Scientist: The target is an excisionase from Pseudomonadota: MKTSKEAVMLKWVKLNRYYELSGDTQDAFYSKKRKGIWREGNQFRTAADGVTWVNLEAVNSWAEKSKHIA

The starting design is a 92-residue minibinder: PSPEEILKERFERLERLVEENPEDMRRIAEILEDGGDDPDTLLNVFKKISKSPEIKKTVEEIEKILEENPELDPMEYVRRILKKLKEIKERQ

This is the structural model for those sequences.
């Protein structure tokens, strides 16, 4: 009943928190950006102070779609 | 000089500028503590937060070199800058 607000609140996390939650690494994240696999506005955004935030829902959606590609 | 040599020199210049501007660097270090060590994040934070025109100019030059030379990997230089920021923050 009360879960919808809490789920939305966990949508965006700072980059270091993203590493902790996901097990991803700085090299792997940077590689996905450089290759254009992840793009500004989709899986991550730059805040006004320059900090990168990662959209966990977008990451999960991307991972699910990759499983369906043969 | 090669783009690799220019990149190295620009990061060395950034390191020197960091030492010369310790007041700004405590704030930047605090922001980057949670923001991580991504090269783009570090450069963006410096550019947006620093009050030093020299730091902003140097960061912009680094960004241009990396944009024009995607094979160059700035990660080692970025880690050196982060180490320097930690040292400055700890000096008090």
């Amino acid at each position: 009943m009360k879960t919808s607000k809490e789920a939305v609140m966990l949508k965006w996390v700072k980059l270091n928190r993203y590493y902790e939650l996901s097990g991803d690494t700085q090299d792997a994240f940077y590689s996905k950006k450089r290759k254009g696999i992840w793009r500004e506005g989709n899986q991550f955004r730059t805040a006004a102070d320059g900090v990168t935030w990662v959209n966990l829902e977008a990451v999960n959606s991307w991972a699910e779609k990759s499983k369906h590609i043969a | 000089p090669s783009p690799e040599e220019i990149l190295k020199e620009r990061f060395e210049r950034l390191e020197r500028l960091v030492e010369e501007n310790p007041e700004d660097m405590r704030r930047i270090a605090e922001i980057l503590e949670d923001g991580g060590d991504d090269p783009d994040t570090l450069l963006n934070v410096f550019k947006k937060i620093s009050k030093s025109p020299e730091i902003k100019k140097t960061v912009e030059e680094i960004e241009k070199i990396l944009e024009e030379n995607p094979e160059l990997d700035p990660m080692e230089y970025v880690r050196r800058i982060l180490k320097k920021l930690k040292e400055i923050k700890e000096r008090q």

How does it sit?

Colleague: The structures and outcomes here are a model's best guesses, not measurements. The binder's helix 3 lies along target strand residues G50 and T52 and loop residue D49. Binder D38 and D40 form salt bridges with target K33, while helix 5 meets target Q26, D27 and Y30.

Scientist: What does the swap V45N do in helix 3?

Colleague: Predicted affinity is lower. Valine rests against target G50, and with asparagine the complex cannot be placed reliably. A polar amide probably suits this close contact poorly.

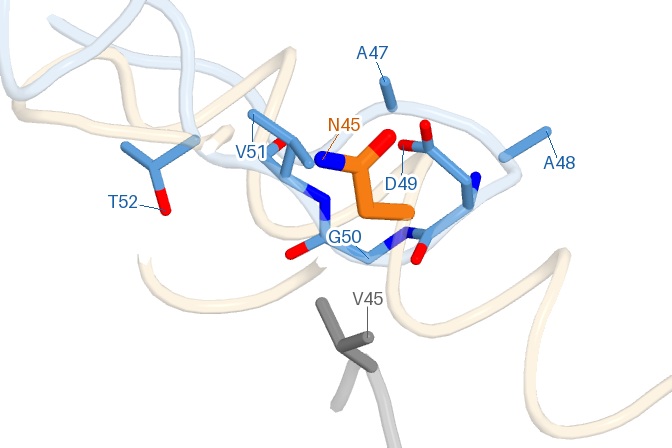
V45N overlaid on the earlier pose near target D49, G50 and V51, with the old side chain gray, the new one orange and the target blue. Dashes in these pictures mark polar contacts in a single prediction; a bond that most other predictions lack is treated as absent in the text.

Scientist: And G36N, in the loop before helix 3?

Colleague: Predicted affinity is much higher, making this the current lead. Glycine only grazes target N16, whereas asparagine hydrogen-bonds to it and lies against target Y19. That seems to outweigh the lost hydrogen bonds from binder E33 to target N16 and binder D37 to target Q26.

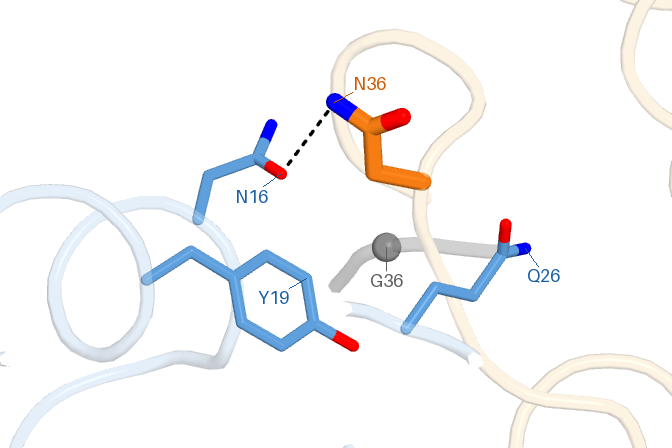
G36N with target N16, Y19 and Q26.

Scientist: What about D37T next door?

Colleague: This step lowers predicted affinity. Aspartate only brushes target Q26, while threonine makes a backbone hydrogen bond to it, and binder T41 settles against target V51 and T52. Those gains don't explain the drop.

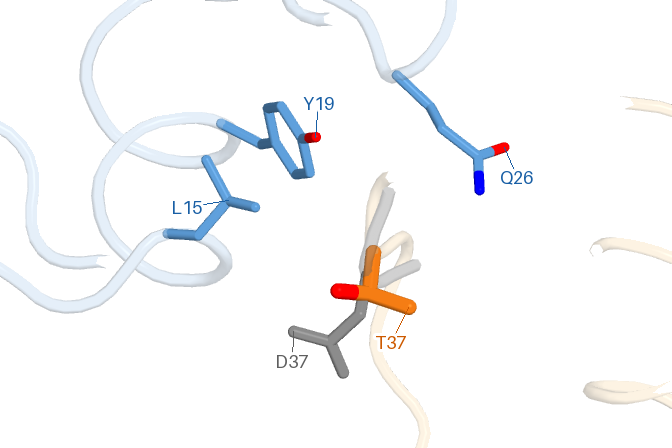
D37T with target L15, Y19 and Q26.

Scientist: How does D40E+N44Y+L82F fare, across helices 3 and 5?

Colleague: Predicted affinity is far lower, with no trustworthy pose. In the current lead, D40 touches target Y30 and pairs with K33, N44 meets target G50, and L82 has no lasting target contact. Larger side chains may crowd the fit, but no single swap can be blamed.

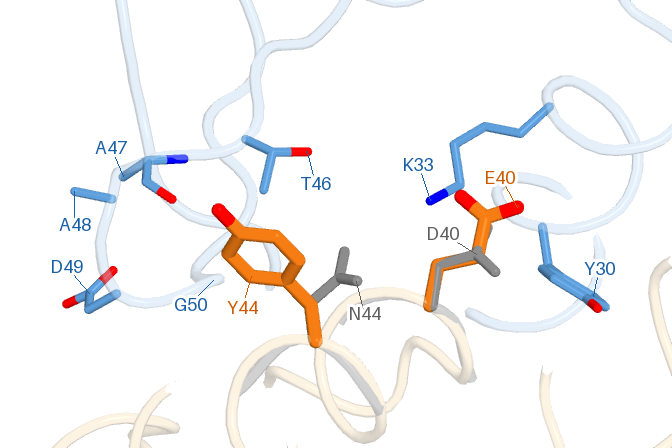
N44Y and D40E overlaid on the earlier pose, with target Y30, K33, T46 and G50.

Scientist: And P39L+T41V+K48Y, all in helix 3?

Colleague: It gives much lower predicted affinity and an uncertain placement. Binder P39 normally leans on target Y30, T41 hydrogen-bonds to target T52, and K48 touches target D49. Valine lacks threonine's hydroxyl, one possible cause among these changes.

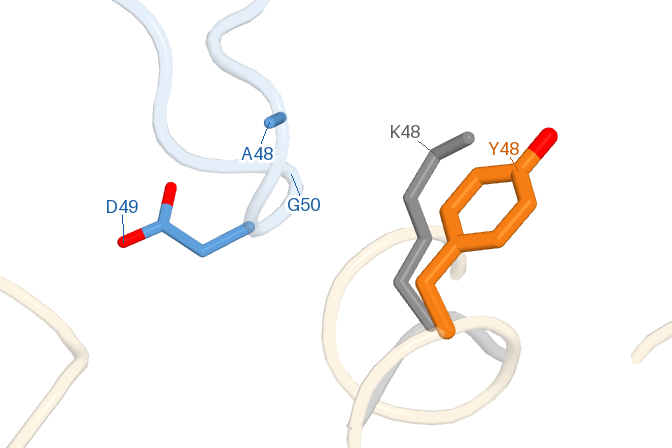
K48Y overlaid on the earlier pose beside target A48, D49 and G50.

Scientist: What happens with D37F in the loop?

Colleague: Predicted affinity ends up far lower. Where aspartate skims target Q26, phenylalanine makes a backbone hydrogen bond to it and presses against target L15, N16 and V51. The contacts don't account for the loss, and a larger footprint evidently guarantees nothing.

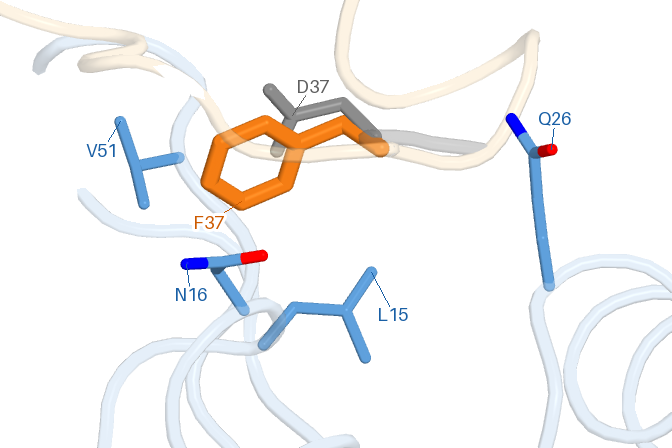
D37F among target L15, N16, Q26 and V51.

Scientist: What about D34G+N36G+K48Y, which restores glycine at 36?

Colleague: Predicted affinity is higher, and this becomes the current lead. In helix 2, D34 hardly reaches target N16, but G34 bonds backbone to backbone with L15 and N16, perhaps because glycine allows a closer approach. G36 trades asparagine's contacts for a backbone hydrogen bond to N16, and Y48 extends lysine's contact with target D49 to G50. Binder D38 gains hydrogen bonding to target Q26, while binder D40 and M75 lose touch with target Y30. The credit belongs to the set.

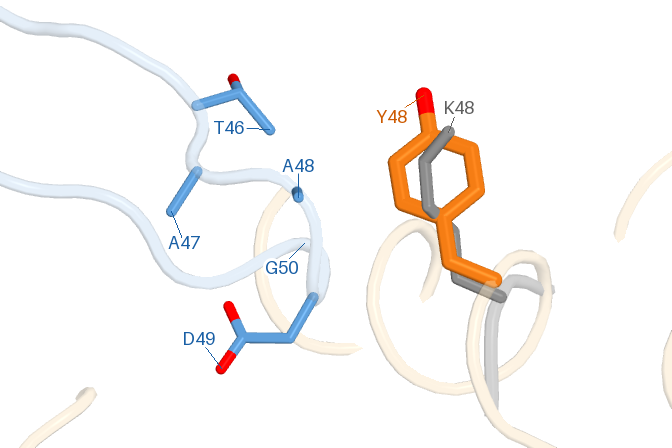
K48Y beside target A48, D49 and G50.

Scientist: How about E33D+I49L, in helices 2 and 3?

Colleague: Predicted affinity is much lower, and no dependable pose emerges. Binder E33 has a backbone hydrogen bond to target K14, and I49 sits against target D49. Both swaps preserve the chemistry, so length or branching may matter.

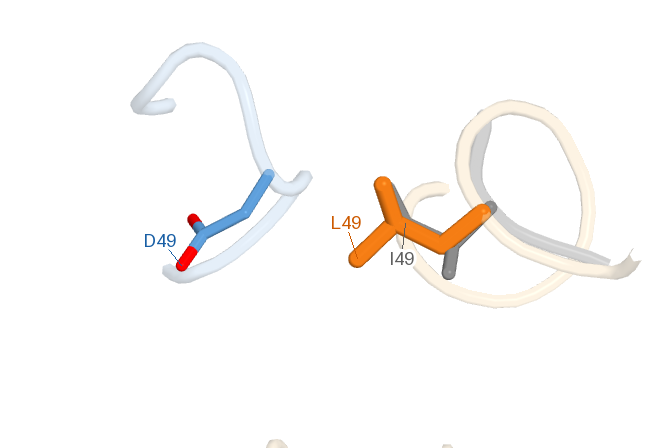
I49L next to target D49.

Scientist: And D37T+L72V, both in loops?

Colleague: The pair has higher predicted affinity and takes over as the current lead. D37 lies against target Q26, whereas T37 makes a backbone hydrogen bond to target Y19. L72 grazes target R34, and V72 has no persistent target contact. Binder G35 now bonds to the backbone of target L15 and N16, and binder L66 makes a backbone bond to R34, while binder E33 loses its bond to target K14.

Scientist: Doesn't D37T alone go the other way?

Colleague: Yes, in an earlier background. Either L72V or the intervening swaps could make the difference.

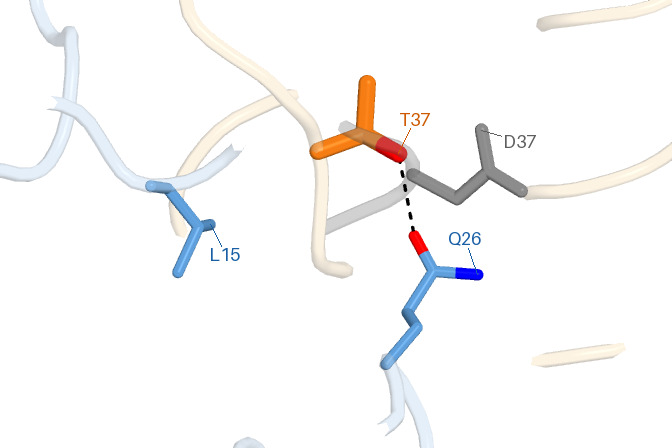
D37T with target L15 and Q26.

Scientist: What comes of I31K+Y48N, in helices 2 and 3?

Colleague: A much lower predicted affinity. I31 only skirts target D49 and V51, while lysine contacts both and forms a salt bridge with D49. N48 keeps tyrosine's contact with D49 but loses target G50. Losing the ring or partly burying a charge may cost more than the bridge returns.

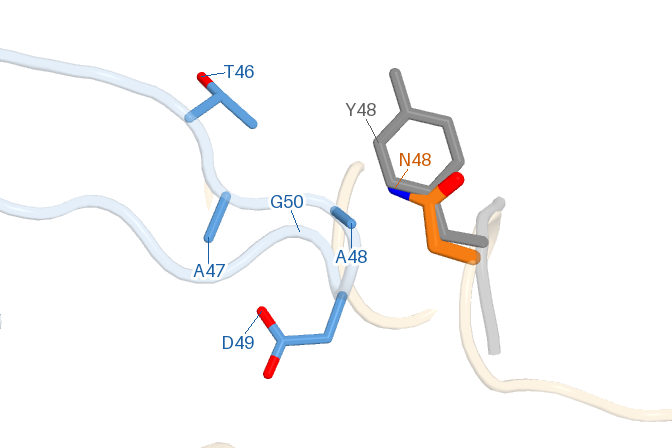
Y48N beside target A48, D49 and G50.

Scientist: And I49Y in helix 3?

Colleague: Predicted affinity is lower here. Tyrosine keeps isoleucine's contact with target D49 and adds a hydrogen bond. However, binder Y48 shifts from target G50 to A48, and binder N44 leaves target T46, so the ring may unsettle its neighbors.

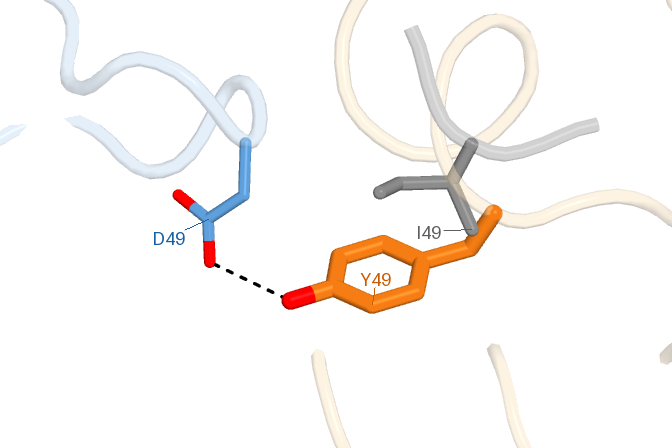
I49Y next to target D49.

Scientist: What does D40N+L66Y+P70N do?

Colleague: It sends predicted affinity far lower, leaving the binder's position unresolved. D40 pairs with target K33 and touches Y30, while L66 in helix 4 and P70 in the following loop make backbone hydrogen bonds to target R34. Asparagine at 40 cannot form a salt bridge, though the other swaps may contribute.

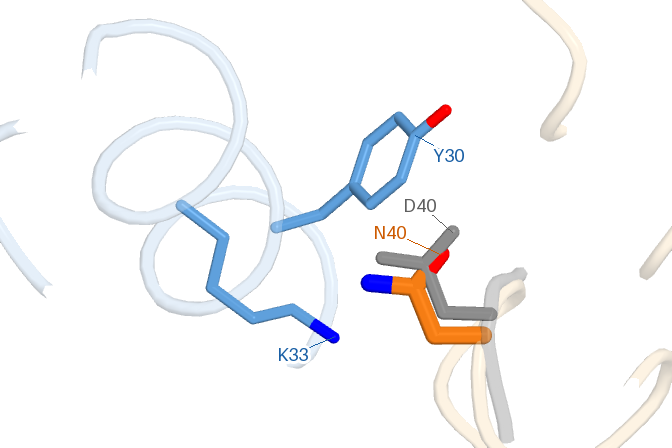
D40N overlaid on the earlier pose with target Y30 and K33.

Scientist: How about V45I+M75D, in helices 3 and 5?

Colleague: Predicted affinity is far lower. In the current lead, V45 touches target G50 and V51, and M75 lies across target Q26, D27 and Y30. Neither replacement holds a contact, and binder L66 loses its bond to target R34. Aspartate may be repelled by D27, and isoleucine may be too large.

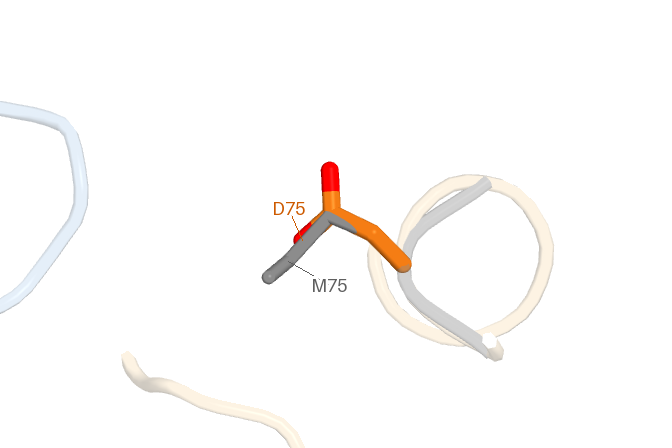
M75D, with the old binder overlaid on the new pose and no target residue near enough to draw.

Scientist: And N44S+P74Y+L82V, in the same helices?

Colleague: This step gives much lower predicted affinity and no convincing arrangement. Binder N44 ordinarily meets target T46 and G50, P74 rests on target Y30, and L82 just reaches target Q26. Serine may be too short or tyrosine too bulky, but the effects can't be separated.

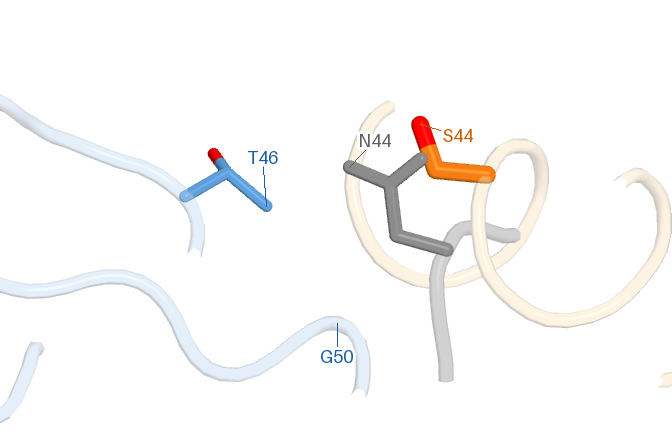
N44S with target T46 and G50.

Scientist: What about D38N, just before helix 3?

Colleague: Predicted affinity is much lower, and the pose becomes unreliable. Binder D38 nestles against target L15 and F29, makes a backbone hydrogen bond to Q26 and forms a salt bridge with K33. Asparagine has nearly the same shape, which suggests that the negative charge matters.

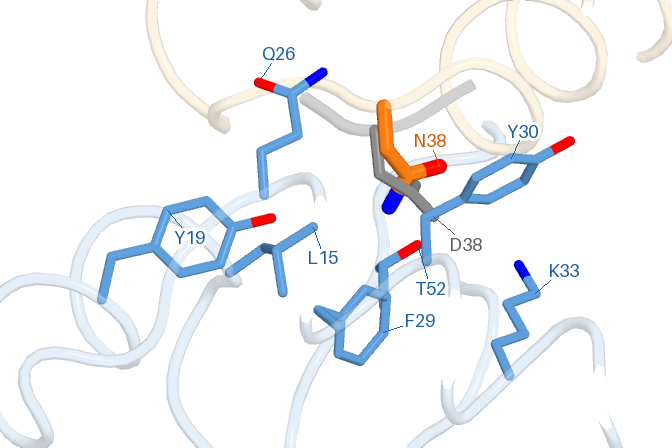
D38N with target L15, Q26, F29 and K33.

Scientist: And L66V in helix 4?

Colleague: Predicted affinity comes out higher, so this is the current lead. Valine keeps leucine's backbone hydrogen bond to target R34, and binder V72 gains one too. The smaller side chain may let the adjoining loop settle around the arginine.

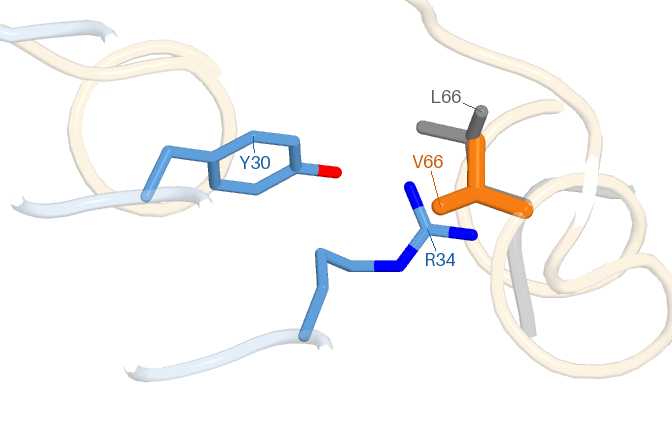
L66V with target Y30 and R34.

Scientist: What does T41I do in helix 3?

Colleague: It makes predicted affinity far lower, without a credible pose. Threonine touches target V51 and hydrogen-bonds to T52. Isoleucine is larger and has no hydroxyl, so lost bonding or crowding could be responsible.

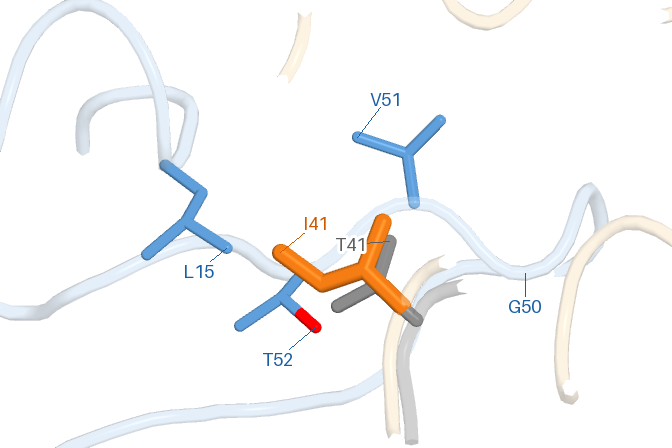
T41I overlaid on the earlier pose near target L15, G50, V51 and T52.

Scientist: Which design is best overall?

Colleague: The one carrying D34G+D37T+K48Y+L66V+L72V: PSPEEILKERFERLERLVEENPEDMRRIAEILEGGGTDPDTLLNVFKYISKSPEIKKTVEEIEKIVEENPEVDPMEYVRRILKKLKEIKERQ

Its predicted affinity is much higher than the starting design's, and its interface is modelled with confidence.

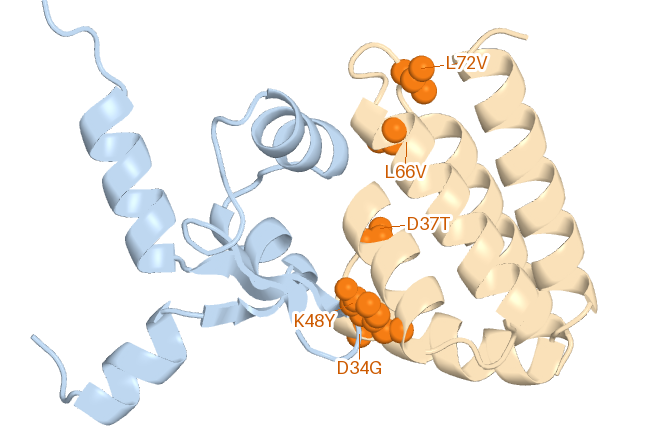
The final complex, with the target pale blue, the binder pale orange and side chains that differ from the start as orange spheres.

Scientist: So what does this target want from a binder?

Colleague: The predictions favor aspartate at binder position 38, facing target K33, and a small hydroxyl-bearing threonine at 41, by target T52. Compact, nonpolar valine suits 45, against target G50 and V51, as does valine at 66, where nearby backbone groups gather around target R34. Isoleucine is preferred over tyrosine at 49. Single swaps support all of these.

Combined swaps suggest, less firmly, a glycine-rich stretch at binder 34 to 36 meeting the backbone of target L15 and N16, and tyrosine at 48 over target D49 and G50. They also point to keeping binder D40 by target K33, N44 by target G50, and P39, P74 and M75 against target Y30.

The predictions disfavor neutralizing binder 38, putting an amide at 45, adding bulk at 41, or placing phenylalanine at 37. An acid at 75, near target D27, also looks risky. Extra contacts alone are a poor guide, since several swaps add them and still lower predicted affinity.